The target is a peptidase inhibitor family I36 protein from Frankia gtarii.

Target sequence: PAPGFSTAPTKSGRNDGGGSATHLDGVCNLYSTGDGDLCLWYFQKYWGSHADFYVSDNNLNNNTFSSLGIGQGSQVGNNAESAWNYDQHLTARVYTGVNSTGTWGTISPSSGGDFTSTFINNVESFIWT

Starting antibody Fv, numbered sequentially along each chain: VH: EVKLEESGGGLVQPGGSMKLSCAASGFPLGDYDMDWVRQSPEKGLEWVAEIKIKLQNYATNYAESVKGRFTISRDDSRSVVYLQMNNLKPEDTGIYYCTGMLIPYWGQGTTLTVSS VL: DIVLTQSPASLAVSLGQRATISCRASESVKEDSYNYLNWFQQKAGQPPKFLIYAGSKLLSGVPARFSGSGSGTDFSLIIHPVEEDDTAVYFCQQYYTTEITFGGGTKLEIK

Modelled complex:
Amino acid sequence: PAPGFSTAPTKSGRNDGGGSATHLDGVCNLYSTGDGDLCLWYFQKYWGSHADFYVSDNNLNNNTFSSLGIGQGSQVGNNAESAWNYDQHLTARVYTGVNSTGTWGTISPSSGGDFTSTFINNVESFIWT
Amino acid sequence: EVKLEESGGGLVQPGGSMKLSCAASGFPLGDYDMDWVRQSPEKGLEWVAEIKIKLQNYATNYAESVKGRFTISRDDSRSVVYLQMNNLKPEDTGIYYCTGMLIPYWGQGTTLTVSS
Amino acid sequence: DIVLTQSPASLAVSLGQRATISCRASESVKEDSYNYLNWFQQKAGQPPKFLIYAGSKLLSGVPARFSGSGSGTDFSLIIHPVEEDDTAVYFCQQYYTTEITFGGGTKLEIK
């Protein structure tokens, strides 16, 4: 098998939620432990720039899309149109408001797709559940 | 320092085969849907084929004019996209470019000439 | 396939003036307020260079004298003021359908 995984980051809470720093390394990771990032894309269909998140993020307005592509440098909050949950165990719960407020929806392990009406360009935070 | 570099073009007789390569550097190729587009004086720019990312099971789509004859593929670990072209026709002649959906880079192109 | 018809096929514009290039789609390329239309510039001997996406949005690094307008089926690329470096062929591209198509090109020359 090809090497496709790195070791997981140091075990800290997946829901540290509020720190100013994020785990944006520009790569959508799936680690050998089965832990993986939530990745968000600027366009539907996983097009354009993306941002990756290992730890929950209570304010996506503080983050920018970092990968190559149109949308690079734009604020992630309210600008994501598709997502994929690379984590094999945890569900990502996405919210329309910061700090886990507003309407929410879920992205099951190893799943994703285009955001639709309530969430397209309207996600501002997420937690792991 | 993003770079897309096509190679493998040349002169081939009608009915022949050729395989083009597109080497990507400076970005992780596997994160992007990739396309081949060709250009000729007669037809201008023509989309040829697309291959989607792993999340979409590497799904492929082809222009009607090449369906059944061309196969697009990718090897993300080597950062390369391929175009296998079989049963080539004179109308396949042109410059072949590698590009990605909504990324701002095209390669320099490789020229295919299908002639007796 | 969605056919993109560009007009004019060529134009010559004086330095400093306005160039307007039209692209008309045989079917709408708009969905949910998003126009699936790009503009590219191609100088002789070079690959196409990406200028505008979503009908009107400039890529980073493209001079502000380029702009795009229109929606649905009718789109325009506008260059004002035209500079010497703008001599090129300009193409529109739609990516609304799986079968991506391009316009036939418009050649711009500076008088």

All structures and outcomes here come from computed predictions of the interface, not from measurements.

Trial 1 makes the change H:I53Y in the starting design, which serves as the template (H: and L: mark the antibody's heavy and light chains, and unprefixed residues are the target's). H:Ile53, in CDR-H2, rests against Tyr46. The variant is far less likely to bind, by the model. No reliable placement emerges, so there are no new contacts to examine. The large aromatic ring may simply not fit here.

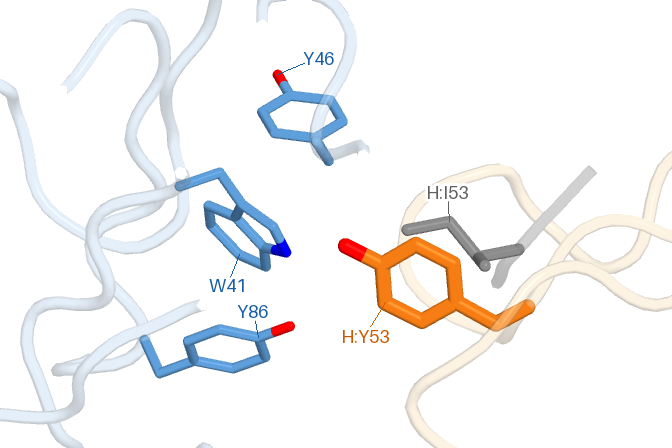
H:I53Y with target Trp41, Tyr46 and Tyr86, showing the old side chain in gray, the new one in orange and the target's residues in blue. In every panel, a dashed line is a polar contact in that particular model; the discussion ignores those that don't recur across predictions.

Trial 2 tries H:I53Q, again replacing the isoleucine that contacts Tyr46. The predicted effect is neutral, and the template stays. Glutamine only grazes Trp41, Tyr46 and Tyr86, while CDR-H1 picks up contacts with Val27, Cys28 and His50. The position seems to accept a flexible polar side chain more readily than a bulky ring.

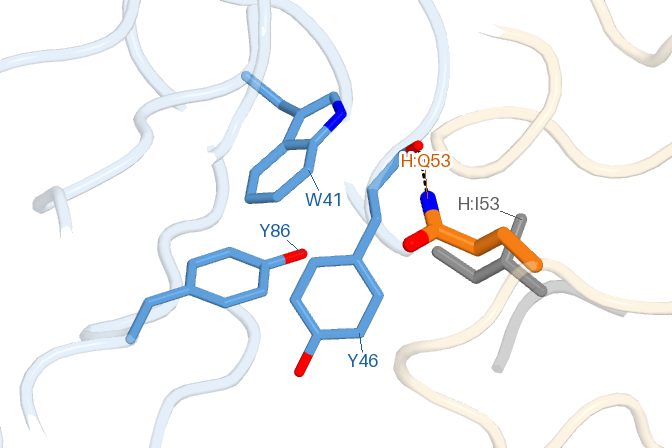
H:I53Q with target Trp41, Tyr46 and Tyr86.

In trial 3, H:L102E replaces a CDR-H3 leucine that lies against Phe43, Trp47 and Ile70 and shares a backbone-to-backbone hydrogen bond with Ile70. The change is predicted to stabilize the complex, and this design becomes the template. Glutamate keeps the Trp47 contact and the Ile70 bond, reaches Gly48 and hydrogen-bonds to its backbone. Satisfying that backbone group probably outweighs the lost nonpolar contact with Phe43 and Ile70.

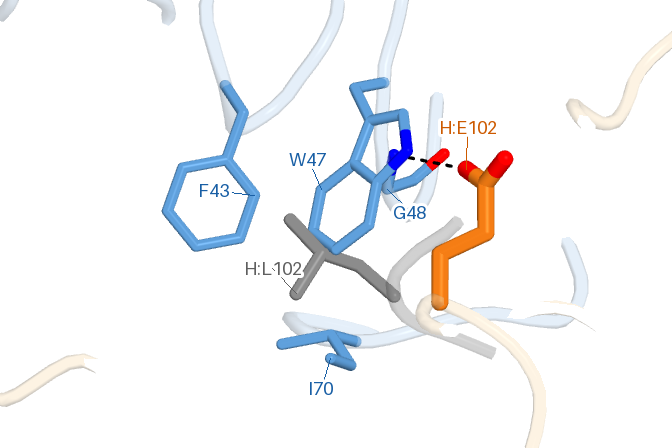
H:L102E with target Phe43, Trp47, Gly48 and Ile70.

Trial 4, L:Y36F, removes the hydroxyl from a CDR-L1 tyrosine that only brushes Phe43. By the model, the variant is about as likely to bind as the template, and it is set aside. Phenylalanine makes no lasting target contact, and H:Pro104 loses touch with Leu68. The hydroxyl apparently contributes little in this setting.

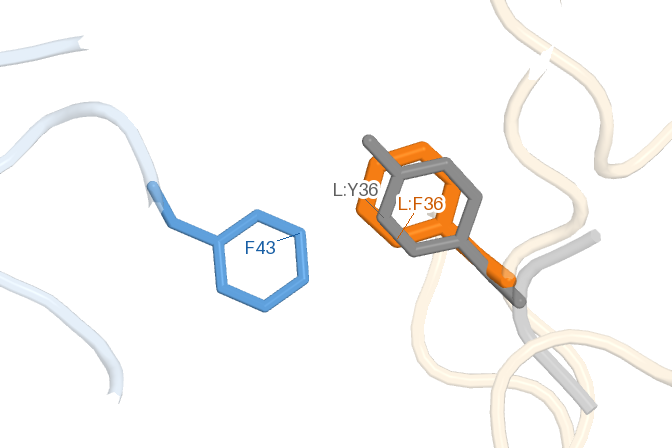
L:Y36F with target Phe43.

Trial 5 introduces H:D31L in CDR-H1, where the aspartate sits against His50. Predicted binding is essentially unchanged, so the template holds. Leucine touches both Cys28 and His50, while H:Leu55 loses a contact with Trp41. The gain and loss may cancel, or this spot may be indifferent to charge.

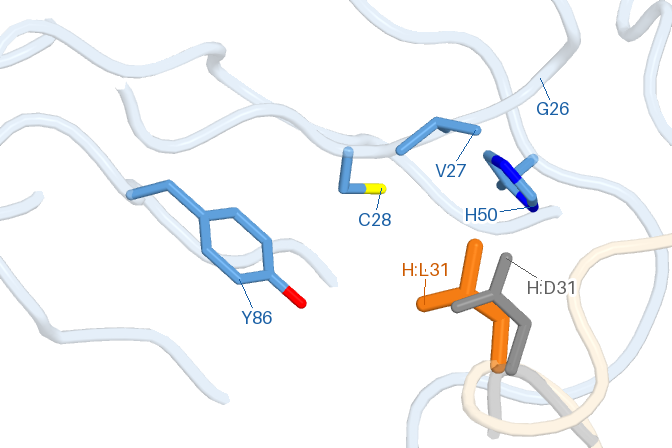
H:D31L with target Gly26, Val27, Cys28, His50 and Tyr86.

H:Y105L, in trial 6, replaces a CDR-H3 tyrosine that leans on Leu68. The result is neither a better nor a poorer predicted binder and is not kept. Leucine has no consistent contact with the target, and H:Glu102 no longer nestles against Gly48. Other heavy-chain residues also surround Leu68, which may make this ring dispensable.

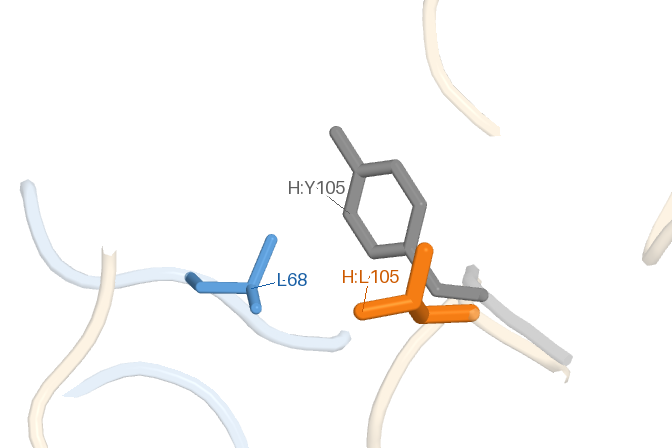
H:Y105L with target Leu68.

Trial 7 shortens a CDR-H2 side chain with H:Q56N. The glutamine lies against Tyr46. The change is predicted to leave the stability of the complex about where it was, and the template is retained. Asparagine still contacts Tyr46 and adds a hydrogen bond to the Lys45 backbone. Such a bond may be worth little if water can satisfy the same groups.

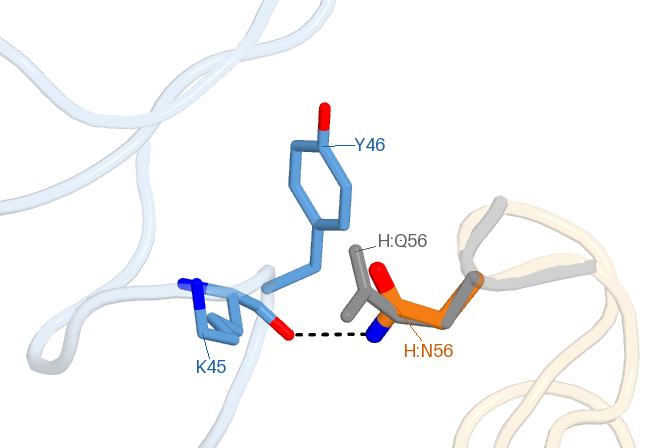
H:Q56N with target Lys45 and Tyr46.

In trial 8, H:E102G removes the side chain that contacts Trp47 and Gly48 and hydrogen-bonds to the Gly48 backbone. The predicted effect is strongly negative, and the change is dropped. Only the backbone bond to Ile70 survives at this position, and H:Leu55 loses its Trp41 contact. Glycine probably leaves a gap beside Trp47 and may also loosen CDR-H3.

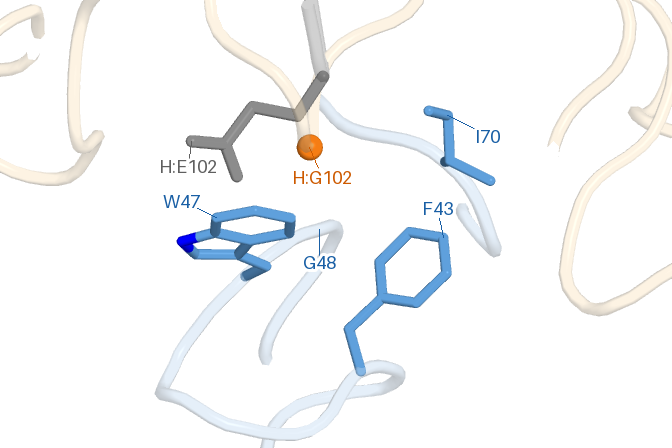
H:E102G with target Phe43, Trp47, Gly48 and Ile70.

Trial 9, H:E102N, puts a shorter, neutral amide in place of the same glutamate, with its contacts to Trp47, Gly48 and Ile70. This variant is a much poorer predicted binder than the template and is discarded. Asparagine still touches Trp47 and Gly48 and keeps the Ile70 backbone bond, but the hydrogen bond to Gly48 is gone. It seems to offer neither glutamate's reach and charge nor the nonpolar surface of the original leucine.

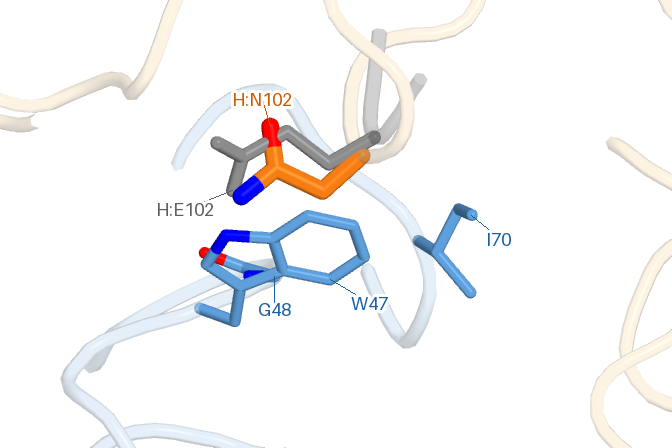
H:E102N with target Trp47, Gly48 and Ile70.

Trial 10 trims one carbon from a CDR-H3 residue with H:I103V. The isoleucine sits against Leu68. The change is predicted to destabilize the complex, so isoleucine stays. Valine also touches Leu68, and the contacts alone do not explain the result. A looser fit or weaker support for the loop is possible.

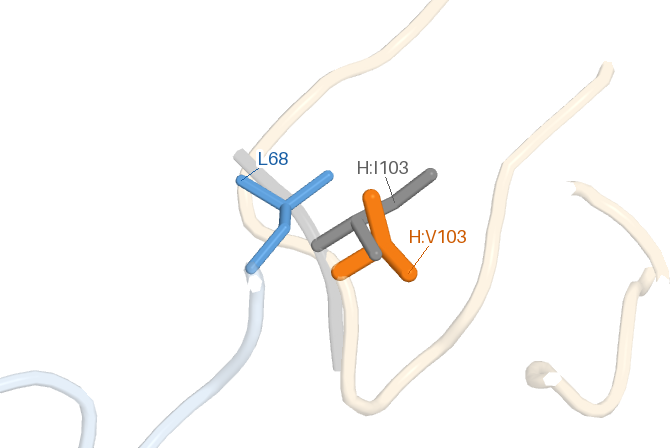
H:I103V with target Leu68.

In trial 11, L:Y34R replaces a CDR-L1 tyrosine that rests on Phe43. The variant is more likely to bind, by the model, and takes over as the template. Arginine lies along Tyr42, Phe43 and Glu81, forms a salt bridge with Glu81, and hydrogen-bonds to Asn79, Asn121 and the Tyr42 backbone. Nearby, L:Tyr36 now contacts Phe43 and bonds to Glu81, and L:Tyr53 reaches Tyr42, though H:Glu102 sits less closely against Gly48. A long cation likely suits this cluster of hydrogen-bond acceptors, while its nonpolar stem can still cover Phe43.

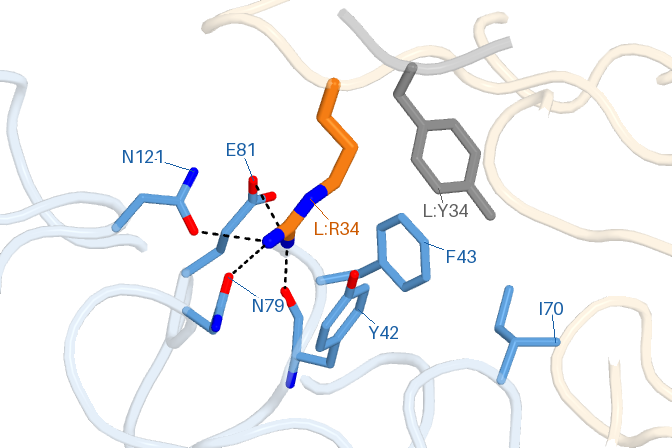
L:Y34R with target Tyr42, Phe43, Asn79, Glu81 and Asn121.

Trial 12 applies H:M101G to a CDR-H3 methionine that presses against Trp47. The predicted effect is negative, and the template keeps its methionine. Glycine makes only faint contact with Trp47 and Ile70, while H:Pro104 gains a contact with Gly69. The likely cost is the loss of nonpolar cover for the tryptophan ring.

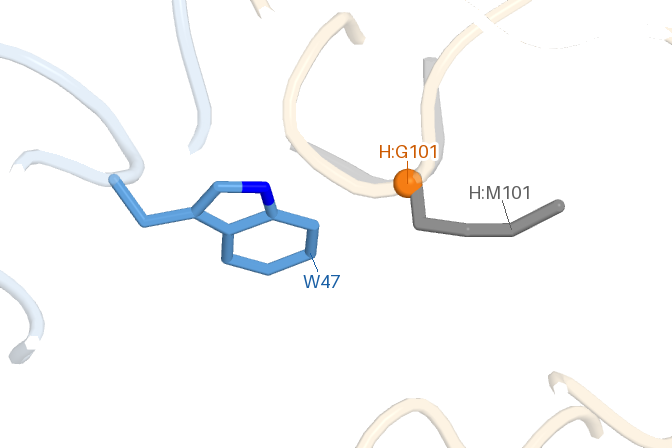
H:M101G with target Trp47.

Trial 13, L:R34K, exchanges the arginine that pairs with Glu81 and engages Tyr42, Phe43, Asn79 and Asn121. The two designs are comparable predicted binders, and arginine remains. Lysine preserves the salt bridge and the nonpolar contacts, and hydrogen-bonds to Asn121 and the backbones of Tyr42 and Asn79. L:Asp32 adds bonds to Gln44 and Asn121. This suggests that a positive charge on a long side chain matters more than the guanidinium group itself.

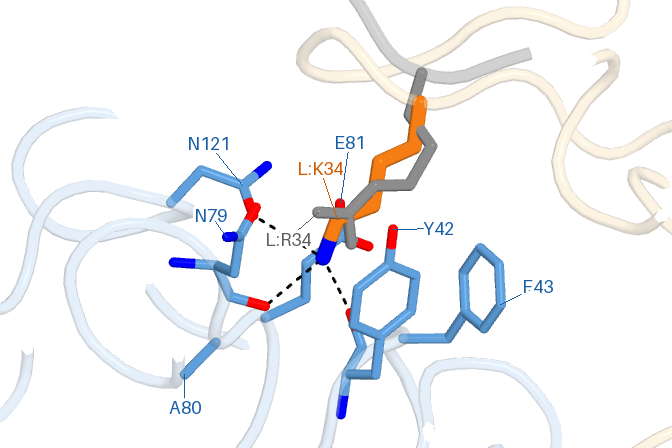
L:R34K with target Tyr42, Phe43, Asn79, Glu81 and Asn121.

H:Y32H is the change in trial 14. This CDR-H1 tyrosine lies against Leu68 and hydrogen-bonds to its backbone. By the model, the variant is less likely to bind, and it is not carried forward. Histidine keeps the hydrogen bond but loses the nonpolar contact. H:Ile103 and H:Pro104 also come away from Leu68, and L:Arg34 loses its bond to Asn79. New contacts from H:Glu102 to Phe43 and from L:Tyr36 to Gln44 apparently do not compensate. The larger ring probably helps hold the heavy chain around Leu68.

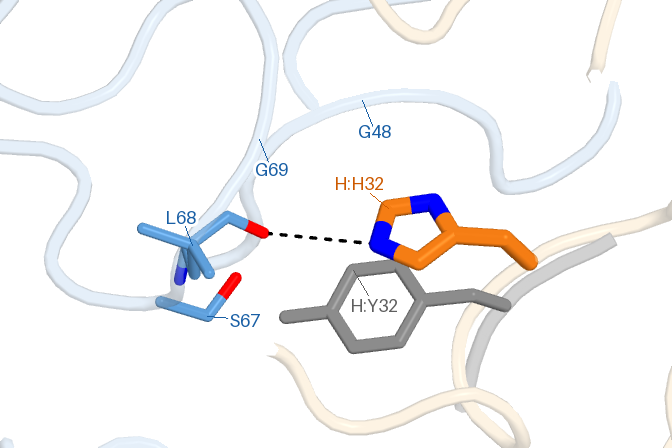
H:Y32H with target Gly48, Ser67, Leu68 and Gly69.

Trial 15 tests L:R34F, replacing the arginine that links Glu81 with Tyr42, Phe43, Asn79 and Asn121. The change is predicted to destabilize the complex and is rejected. Phenylalanine touches only Phe43, as the original tyrosine did. L:Tyr36 loses its contacts with Phe43 and Glu81, and L:Tyr53 leaves Tyr42. Both aromatic residues trail the cations here, which points to the salt bridge and its surrounding hydrogen bonds as the source of the advantage.

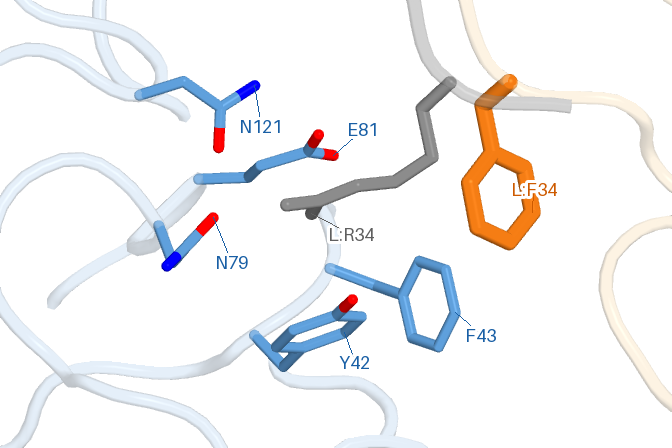
L:R34F with target Tyr42, Phe43, Asn79, Glu81 and Asn121.

In trial 16, L:Y36L replaces the tyrosine that now contacts Phe43 and hydrogen-bonds to Glu81. The variant is a better predicted binder and becomes the template. Leucine keeps the Phe43 contact but cannot bond to Glu81. L:Glu31 now touches Gln44 and hydrogen-bonds to it, although it also comes near the like-charged Glu81. The smaller side chain may let CDR-L1 settle more closely against the target. The earlier phenylalanine kept the ring and was tried without L:Arg34, so it is not a direct comparison.

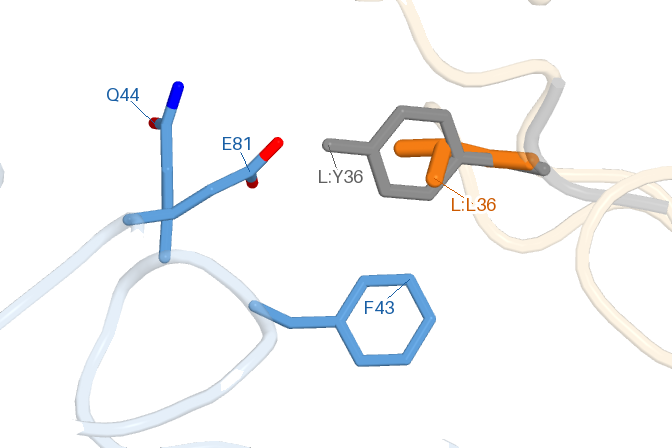
L:Y36L with target Phe43, Gln44 and Glu81.

Trial 17, H:Y105Q, returns to the CDR-H3 tyrosine that lies against Leu68. The predicted effect is negligible, and the template is unchanged. Glutamine forms no persistent target contact, while framework residue H:Val2 comes into contact with Leu68. As with leucine at this position, the tyrosine's contact appears to be expendable.

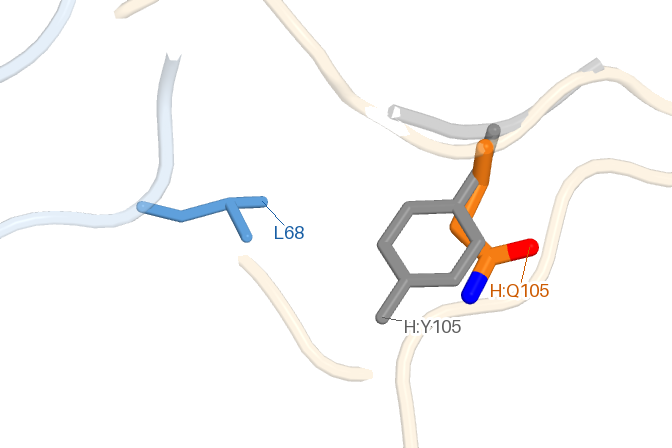
H:Y105Q with target Leu68.

The best design overall carries H:L102E+L:Y34R+L:Y36L. It is a far better predicted binder than the starting design, and its interface is modelled with confidence.

Final sequence: VH: EVKLEESGGGLVQPGGSMKLSCAASGFPLGDYDMDWVRQSPEKGLEWVAEIKIKLQNYATNYAESVKGRFTISRDDSRSVVYLQMNNLKPEDTGIYYCTGMEIPYWGQGTTLTVSS VL: DIVLTQSPASLAVSLGQRATISCRASESVKEDSRNLLNWFQQKAGQPPKFLIYAGSKLLSGVPARFSGSGSGTDFSLIIHPVEEDDTAVYFCQQYYTTEITFGGGTKLEIK

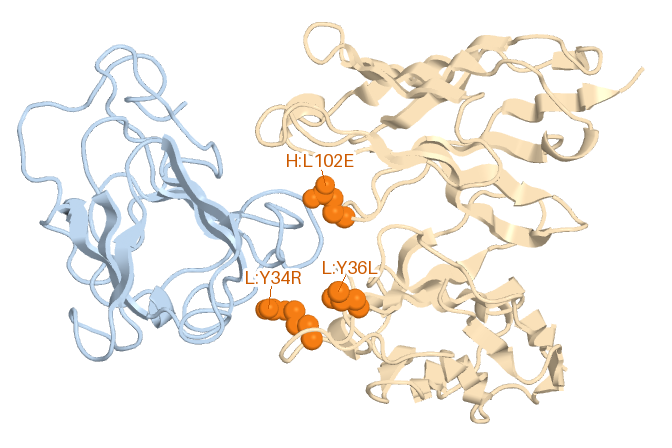
The whole final complex, with the target in pale blue, the binder in pale orange and the side chains that differ from the start as orange spheres.

Against this target, the predictions favor nonpolar cover for two loops, one bearing Phe43 and Trp47 and the other Leu68 and Ile70, together with well-placed charged side chains. At H:102 they favor glutamate, which lies against Trp47, bonds to the Gly48 backbone and keeps the backbone link to Ile70. At L:34 they favor arginine or lysine, to pair with Glu81 and hydrogen-bond to Tyr42, Asn79 and Asn121. With that arginine in place, leucine is preferred to tyrosine at L:36, beside Phe43.

The predictions also favor keeping H:Met101 on Trp47, and H:Tyr32 and H:Ile103 on Leu68. H:Asp33 and L:Tyr95 at Trp47, H:Leu55 at Tyr46 and Trp84, and L:Phe50 and L:Tyr53 at Ile70 contribute contacts too, but their importance is untested. H:31, H:56 and H:105 tolerate the changes tried without predicted gain, as does H:53 for glutamine. The choices the model disfavors are tyrosine at H:53, glycine or asparagine at H:102, glycine at H:101, valine at H:103, histidine at H:32 and an aromatic ring in place of the cation at L:34.